The target is a bacterial bacteriocin-protection protein of the YdeI/OmpD-associated family. Its site was a largely helical surface with a short loop between two charged patches, and the binder was a 118-residue nanobody.

Target sequence: MSVKEIESFYPSNRQQWREWLQENHAKKQSIWLIHYKIKSSMPTISWSEAVDEALCFGWIDSKAKPIDEEKYMQFFSKRRAISTWSKVNKEKVQKLIDGGTMTKAGLESIEIAKQNGSWTILDEVEALIIPNDLEAV

Starting nanobody: QVQLVESGGGLVQAGGSLRLSCVVSGSTSSSDETGWYRQAPGKQRELVAAIWDDGFTFYVDSVKGRFTISKDNAKKTVYLQMNSLKPEDTADYFCNLSNVARLGDQVWGQGTQVTVSS

Predicted structure:
């Protein structure tokens, strides 16, 4: 019964997660990524590595759930086209871009956000600019 | 072995144009991405433009509308046409080949200097 079935993937290292994303980022919408906890003897990808690779492919994480004493899972999904981009997130992906690890998919997600205004929607707030005259109108 | 050789840099007046060339020799794969990066004195290297085999291109905002990346597969050459050059475009320009499927699998050229005088 599908109510209990959760699609998941266990990468033993960062390269395996990147290979999964390369194959699946366009044809799947989400995945639960299985991590073993540090005390486990099983090889595992770190949380930070998993997030970095997702950003390279235009994916994001959102939540985590325990599985048992040795494992937990982290939810990854495609970034929605209308997702806003904070200054912090822009700086993070800029480093990935300039380091040469971003893929076409990651760059496409940025271009979509620039075209629909989501890339810049927070710029005035983050620049701490308050236009006094706009409040009077 | 993959090697990248850049050419076409030089000194140019603001408002002028240059065309950079990157000749790619050796075996490449369909997962490879080609890009132009630049590094100004005292700054970190940044992506300028990238191109894929299907014709998708990406540009940093500061060069959109002024720079065009293109590819000649028969000559194994990637070009960067730089128009309306500004002094802030002054940098060493590097070609990069990156295998998207393999982390850290990148080749860099030696670079070509572009200097834009005011």
């Amino acid at each position: 019964m599908s109510v209990k079935e959760i699609e998941s993937f266990y990468p033993s290292n960062r390269q395996q997660w990147r290979e999964w994303l390369q194959e699946n980022h366009a044809k799947k919408q989400s995945i639960w990524l299985i991590h073993y906890k540090i005390k486990s003897s099983m090889p595992t990808i770190s949380w930070s590595e998993a997030v970095d690779e997702a950003l390279c492919f235009g994916w994001i994480d959102s939540k985590a759930k325990p599985i048992d004493e040795e494992k937990y899972m982290q939810f990854f999904s495609k970034r929605r086209a209308i997702s806003t981009w904070s200054k912090v997130n822009k700086e993070k992906v800029q480093k990935l871009i300039d380091g040469g690890t971003m893929t076409k998919a990651g760059l496409e997600s940025i271009e979509i956000a620039k075209q629909n205004g989501s890339w810049t929607i927070l710029d005035e707030v983050e620049a701490l600019i308050i236009p006094n005259d706009l409040e009077a109108v | 072995q993959v090697q990248l050789v850049e050419s076409g840099g030089g000194l140019v007046q603001a408002g002028g144009s240059l065309r950079l060339s990157c000749v790619v020799s050796g075996s490449t794969s369909s997962s490879d991405e080609t890009g132009w990066y630049r590094q100004a004195p005292g700054k970190q290297r940044e992506l300028v433009a990238a191109i894929w085999d299907d014709g998708f291109t990406f540009y940093v905002d500061s060069v959109k509308g002024r720079f065009t990346i293109s590819k000649d597969n028969a000559k194994k050459t990637v070009y960067l046409q730089m128009n309306s050059l500004k002094p802030e475009d002054t940098a060493d320009y590097f070609c990069n080949l990156s295998n998207v499927a393999r982390l850290g699998d990148q080749v860099w050229g030696q670079g070509t200097q572009v200097t834009v005088s005011s």

All structures, and every gain, loss or tie in binding, were computed rather than measured. Numbering runs sequentially along each chain and follows no antibody scheme.

In the starting model, the nanobody's CDR2 lay on the target helix bearing K104, L107, E108 and E111. CDR3 ran across the target's G100–T103 loop to R14, Q15 and R18. Framework residues met target I97, D98 and K114. Each mutant was compared with the template, meaning the best design up to that point.

## Mutant 1: S98D

S98D replaced a CDR3 serine that hydrogen-bonded to the backbone of target G100. The mutant's affinity was estimated to be far lower than the template's. The aspartate only grazed target G100 and T101, and binder V100 came off target T103. Aspartate cannot donate a hydrogen bond as serine does, which may explain the loss.

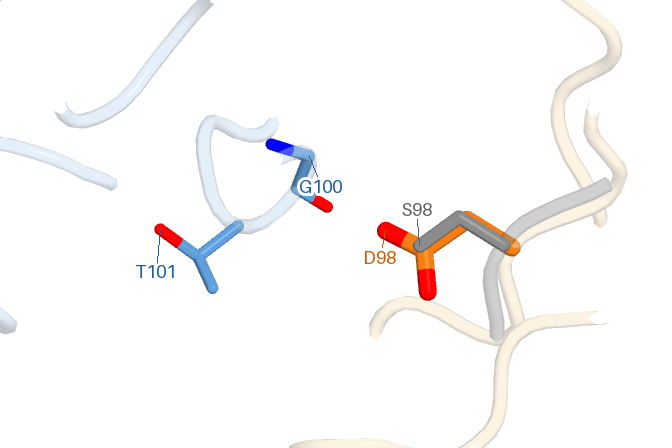
S98D beside target G100 and T101, with the old side chain gray, the new one orange and the target's residues blue. The close-ups each come from a single predicted structure, whose polar contacts are dashed; the text counts only contacts that most of the models share.

## Mutant 2: F56R, F58V, V100W

Binder F56 had rested on target K104 and E108, F58 on target L107 and E111, and V100 on target T103. Together, F56R, F58V and V100W were a large setback for predicted binding. No reliable binding mode emerged, perhaps because CDR2 had lost both phenylalanines.

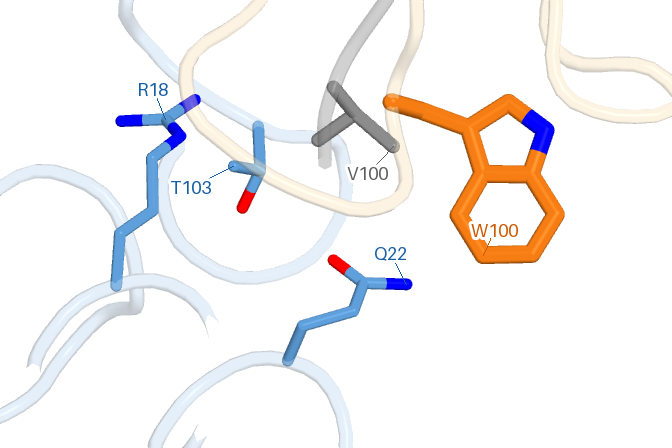
V100W laid onto the template's pose, near target R18, Q22 and T103.

## Mutant 3: F58Y, V100Y, L103W

F58Y and V100Y came with L103W, at a leucine lying against target R14, R18 and T101. The combination impaired modelled binding. The old contacts survived, while Y100 added target Q22 and W103 added target E53, so the contacts do not explain the decline.

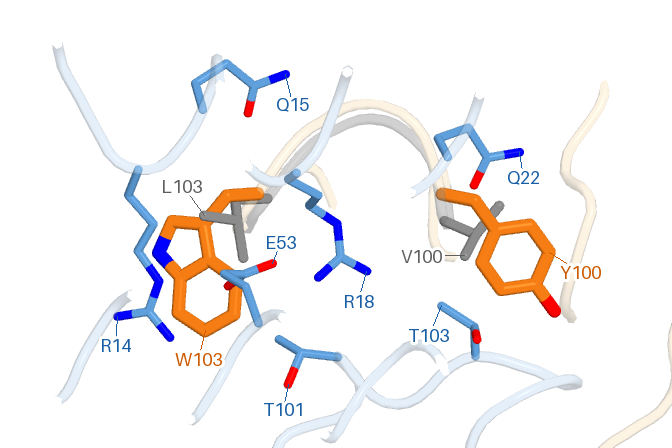
L103W and V100Y among target R14, R18, Q22, E53 and T103.

## Mutant 4: F56P, F58P, L103G

F56P and F58P replaced rings on the target's K104–E111 stretch, and L103G removed the side chain beside target R14 and R18. Predicted affinity fell far below the template's. The nanobody could not be placed with confidence. Prolines may have distorted the CDR2 strand, and glycine offers little to pack with.

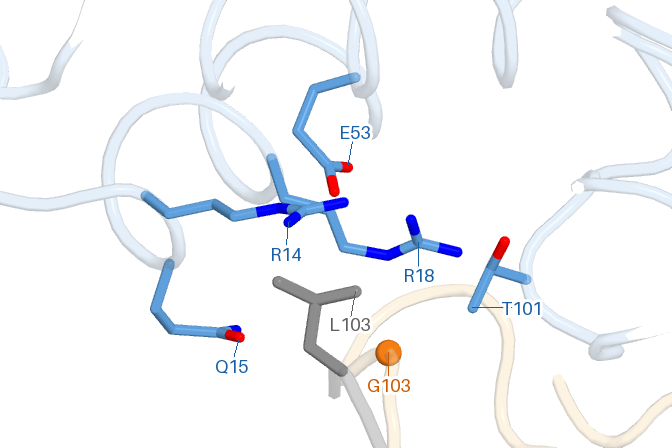
L103G laid onto the template's pose, near target R14, R18 and T101.

## Mutant 5: F56V, A101I, L103V

F56V shrank the residue on target K104 and E108, A101I enlarged one with a backbone hydrogen bond to target Q15, and L103V shortened the one against target R14 and R18. In the calculation, this was a severe setback for binding. The complex was too uncertain to interpret, though the valines may have lacked reach.

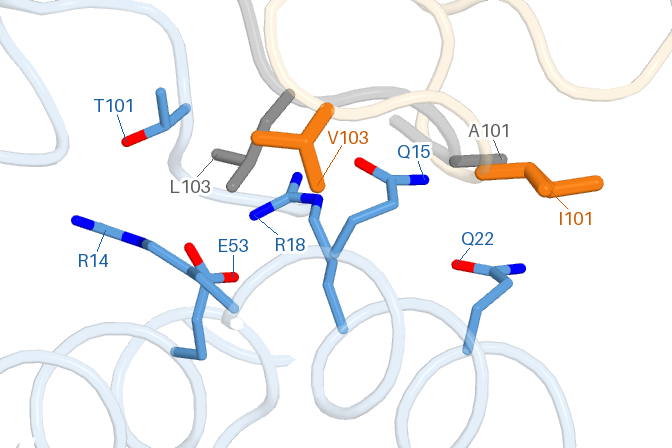
L103V and A101I near target R14, Q15, R18 and Q22.

## Mutant 6: D54G, F56L, F58Y

D54G removed the aspartate salt-bridged to target K104, while F56L and F58Y altered the rings along the same helix. The set greatly weakened predicted binding. No dependable pose was found, plausibly because target K104 lost its charge partner and an aromatic neighbour at once.

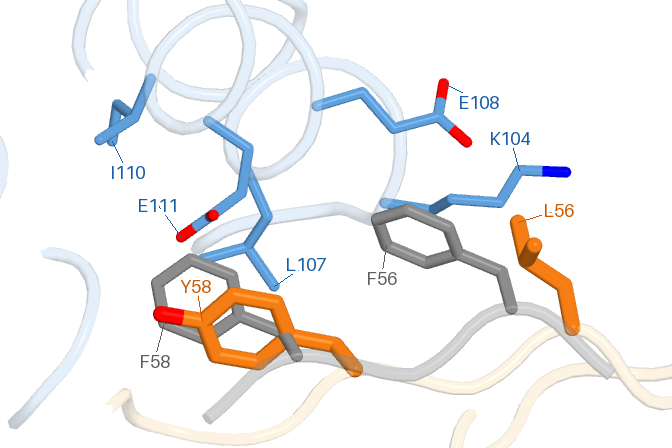
F58Y and F56L along target K104, L107, E108 and E111.

## Mutant 7: F58Y

F58Y alone added a hydroxyl to the ring on target L107 and E111. Affinity was estimated to be higher, and this mutant became the template. Y58 kept target L107 but left E111, and binder V100 lost target T103, so the contacts give no clear reason. A polar tip may suit this charged edge of the site. The losses in mutants 3 and 6 probably came from their other substitutions.

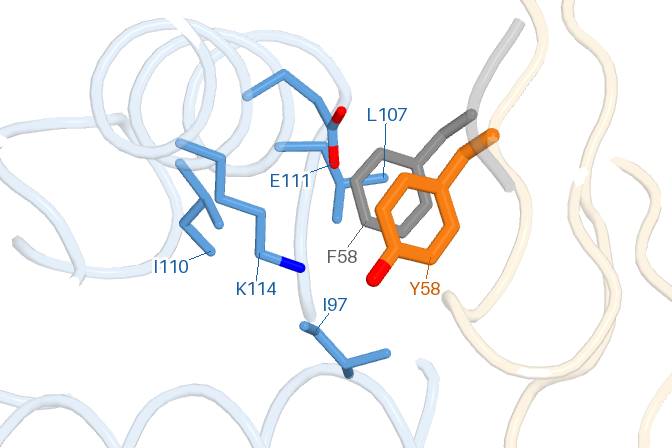
F58Y near target I97, L107, E111 and K114.

## Mutant 8: D54W, V100R, L103Y

D54W replaced the charge partner of target K104, and V100R and L103Y changed residues touching target R18. Introduced together, they were a major setback for computed binding. The model settled on no trustworthy arrangement. Removing an acid and adding an arginine would be expected to suit these basic patches poorly.

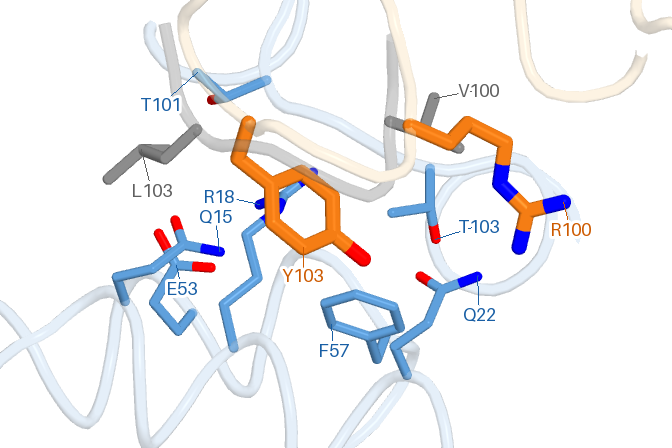
L103Y and V100R laid onto the template's pose, near target Q15, R18, E53 and T103.

## Mutant 9: D54R, V100Y, R102K

D54R reversed the charge facing target K104, V100Y enlarged the residue backbone-bonded to target R18, and R102K changed one that brushed target Q15. This sharply impaired predicted binding. R54 made no lasting contact, Y100 reached target Q22 and T103, and K102 stayed peripheral. The lost salt bridge was the likeliest cause, though binder K64 also approached the like-charged target K114.

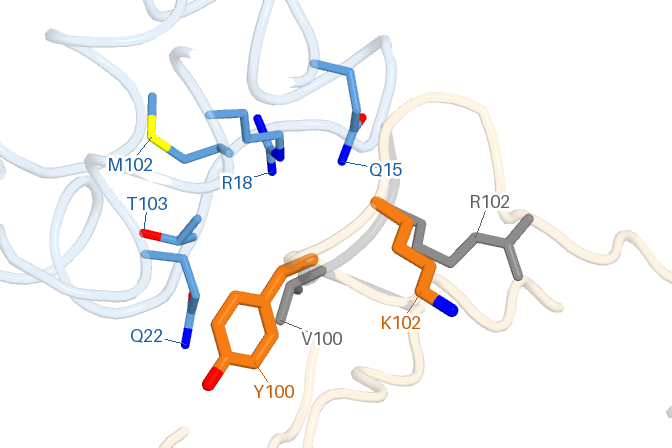
V100Y and R102K near target Q15, R18, Q22 and T103.

## Mutant 10: W52F, V100M, L103I

W52F trimmed the ring on target K104 and L107, while V100M and L103I reshaped the residues beside target R18. Estimated affinity exceeded the template's, and all three were carried forward. F52 and M100 both gained target T103, I103 traded packing on target T101 for Q15, and binder D54 settled against target K104. A snugger fit around target T103 may have helped, but no single substitution can be credited.

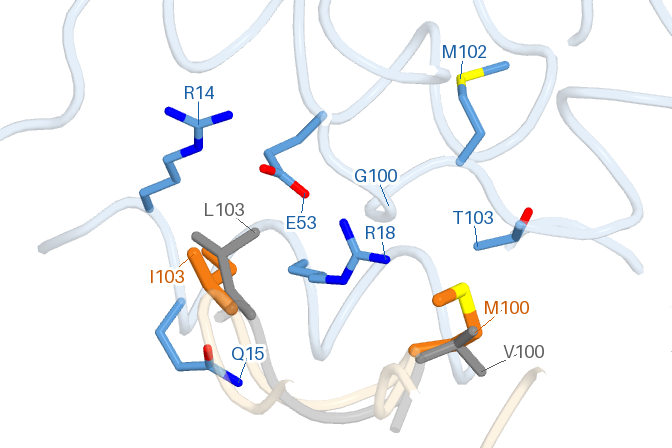
L103I and V100M among target R14, Q15, R18 and T103.

## Mutant 11: F52Y, A101L, Q106F

F52Y modified the ring on target T103, K104 and L107, A101L enlarged the residue at target Q15, and Q106F replaced a glutamine bonded to the backbone of target G99. These were a setback for modelled binding. L101 gained target Q22, but Y52 lost target T103 and F106 found no stable partner. Those losses presumably outweighed the gain.

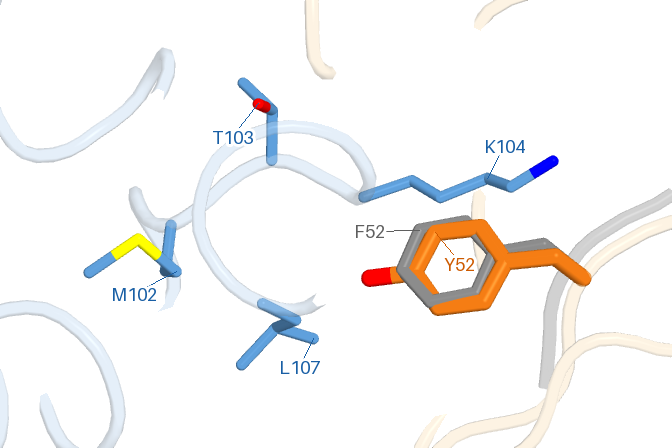
F52Y beside target T103, K104 and L107.

## Mutant 12: E33R, T57I, A101V

E33R and T57I changed residues with no persistent target contact, and A101V changed the alanine backbone-bonded to target Q15. The trio improved predicted binding and gave the new template. V101 added target Q22, R33 skimmed target I97 and G100, and I57 stayed clear. Binder Y37 gained a hydrogen bond to the backbone of target D98, binder S98 exchanged its bond to target G100 for packing, and Y58 again left target E111. Either the added packing or the charge reversal could have been responsible.

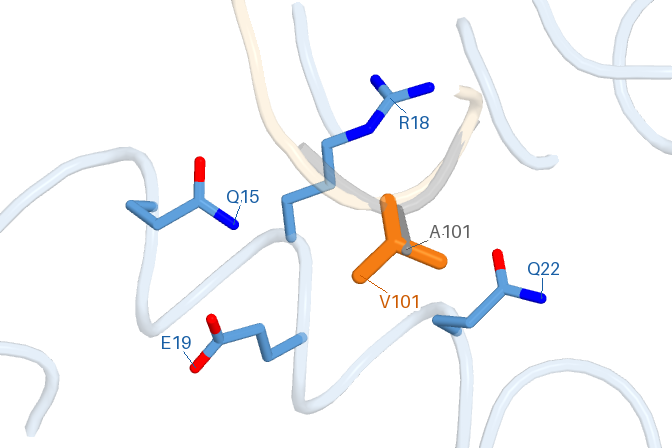
A101V near target Q15, R18, E19 and Q22.

## Mutant 13: M100Y

M100Y replaced the methionine lying on target T103. The mutant's affinity was estimated to be lower than the template's. The backbone bond to target R18 held, but packing on T103 was lost, as was that of binder S98 on target G100. Flexible methionine probably fitted beside the loop better than a rigid ring.

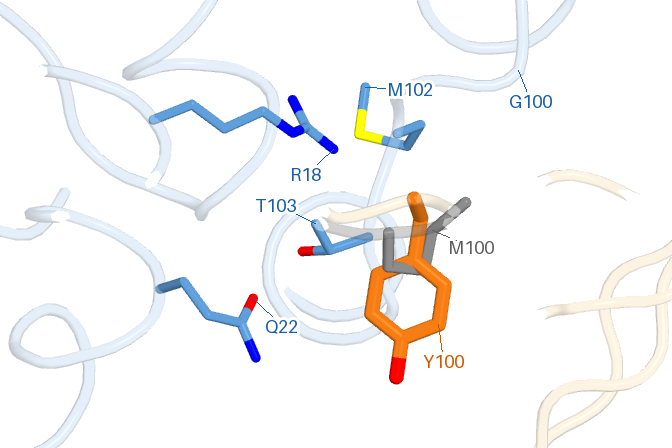
M100Y near target R18, G100 and T103.

## Mutant 14: S98D

S98D now replaced a serine that simply rested against target G100. In this template, it was a neutral change for predicted binding and was not kept. The aspartate maintained the packing, although binder Y37 lost its bond to target D98. Unlike in mutant 1, the serine had no hydrogen bond with the target to lose, which may account for the tolerance.

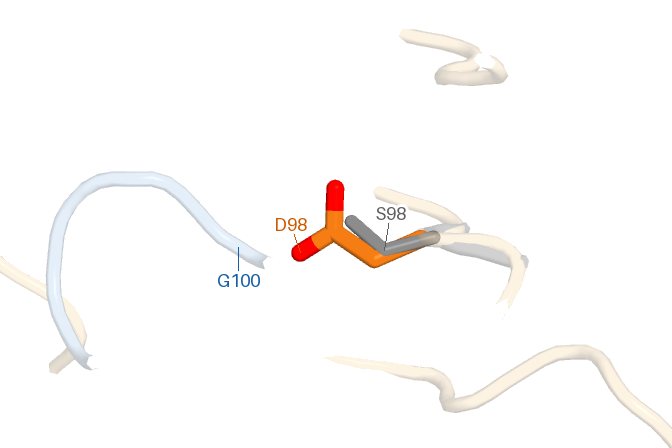
S98D beside target G100.

## Mutant 15: T34I, S98R, V101A

T34I altered a residue outside the interface, S98R the serine on target G100, and V101A the valine on target Q22. Together they impaired computed binding. R98 bonded to the backbone of target G99 and G100, while A101 lost target Q22. That loss need not have been the cause, since arginine's bulk or charge, or the isoleucine, could also have hurt.

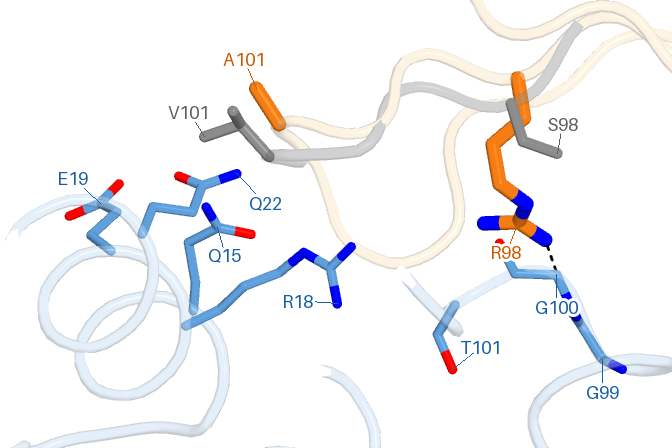
V101A and S98R near target Q15, Q22, G99 and G100.

## Mutant 16: T28I, V101A, I103L

T28I changed a residue clear of the target, V101A the one on target Q22, and I103L the one on target R14, Q15 and R18. Estimated affinity was close to that of the template, which was retained. A101 again lost target Q22, while L103 exchanged packing on target Q15 for E53 and T101. These effects were probably small or cancelled out.

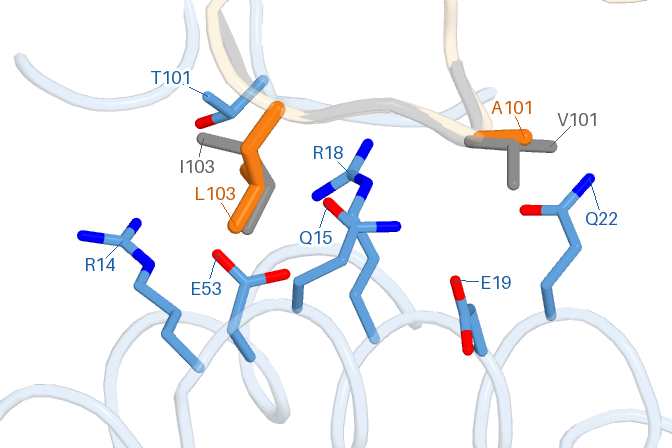
I103L and V101A among target R14, Q15, Q22, E53 and T101.

## Mutant 17: F56P, S98W, R102L

F56P removed the aromatic ring spanning target K104, L107 and E108, S98W enlarged the residue on target G100, and R102L replaced the arginine grazing target Q15. The result was a large setback for predicted binding. P56 lost its hold on the helix and L102 remained marginal. W98 engaged target G100 and T101, but apparently could not compensate.

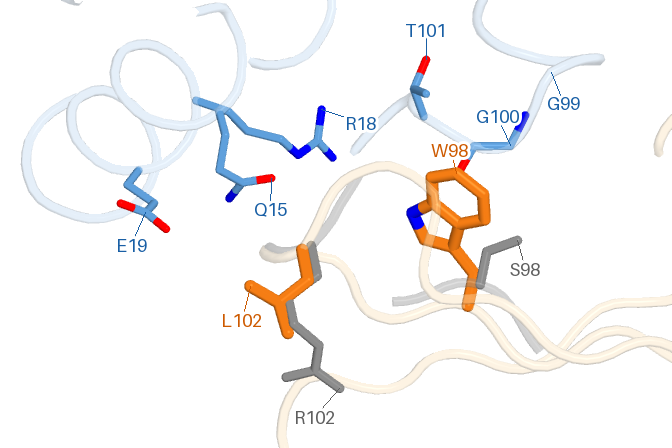
S98W and R102L near target Q15, E19, G100 and T101.

## Mutant 18: F56I, S98R, V101D

F56I replaced the same ring, alongside S98R at target G100 and V101D at target Q15 and Q22. They severely weakened modelled binding. No convincing pose remained to show why, although every mutant lacking binder F56 had fared similarly.

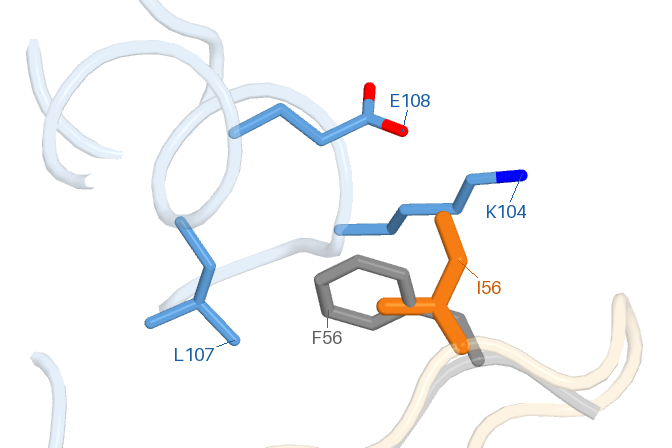
F56I laid onto the template's pose, near target K104, L107 and E108.

## The best design and what the target wants

Mutant 12 was the best overall, with predicted binding far better than the start. It carried E33R, W52F, T57I, F58Y, V100M, A101V and L103I.

Final sequence: QVQLVESGGGLVQAGGSLRLSCVVSGSTSSSDRTGWYRQAPGKQRELVAAIFDDGFIYYVDSVKGRFTISKDNAKKTVYLQMNSLKPEDTADYFCNLSNMVRIGDQVWGQGTQVTVSS

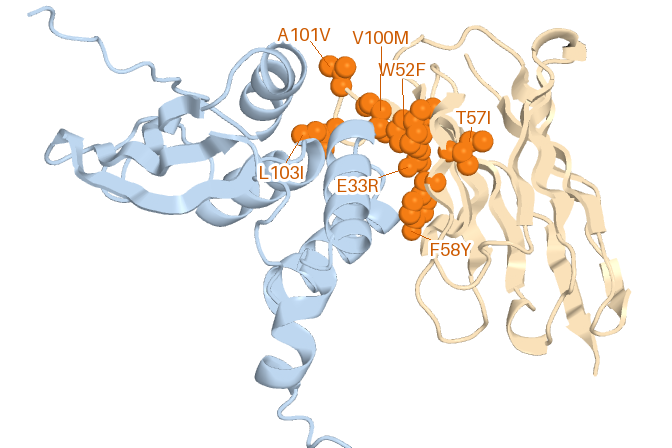
The final complex, with the target pale blue, the binder pale orange and the side chains that differ from the start as orange spheres.

Against the helix bearing target K104 and L107, the predictions favored an aromatic CDR2, with phenylalanine at binder positions 52 and 56, tyrosine at 58, and aspartate at 54 for the salt bridge. Only F58Y was shown to help on its own, so the other preferences rest on combined substitutions. Framework Y37, L47 and D61 held target I97, D98 and K114 between them, but were never varied.

In CDR3, the predictions favored modest nonpolar side chains around the backbone bonds to target Q15 and R18. That meant methionine at binder position 100 against target T103, valine or possibly alanine at 101, and isoleucine or leucine at 103 along the aliphatic stems of target R14 and R18. Serine was the safest choice at binder position 98. The predictions argued against losing binder F56 or D54 and against large aromatics at 100 or, less certainly, 103, even where they added contacts.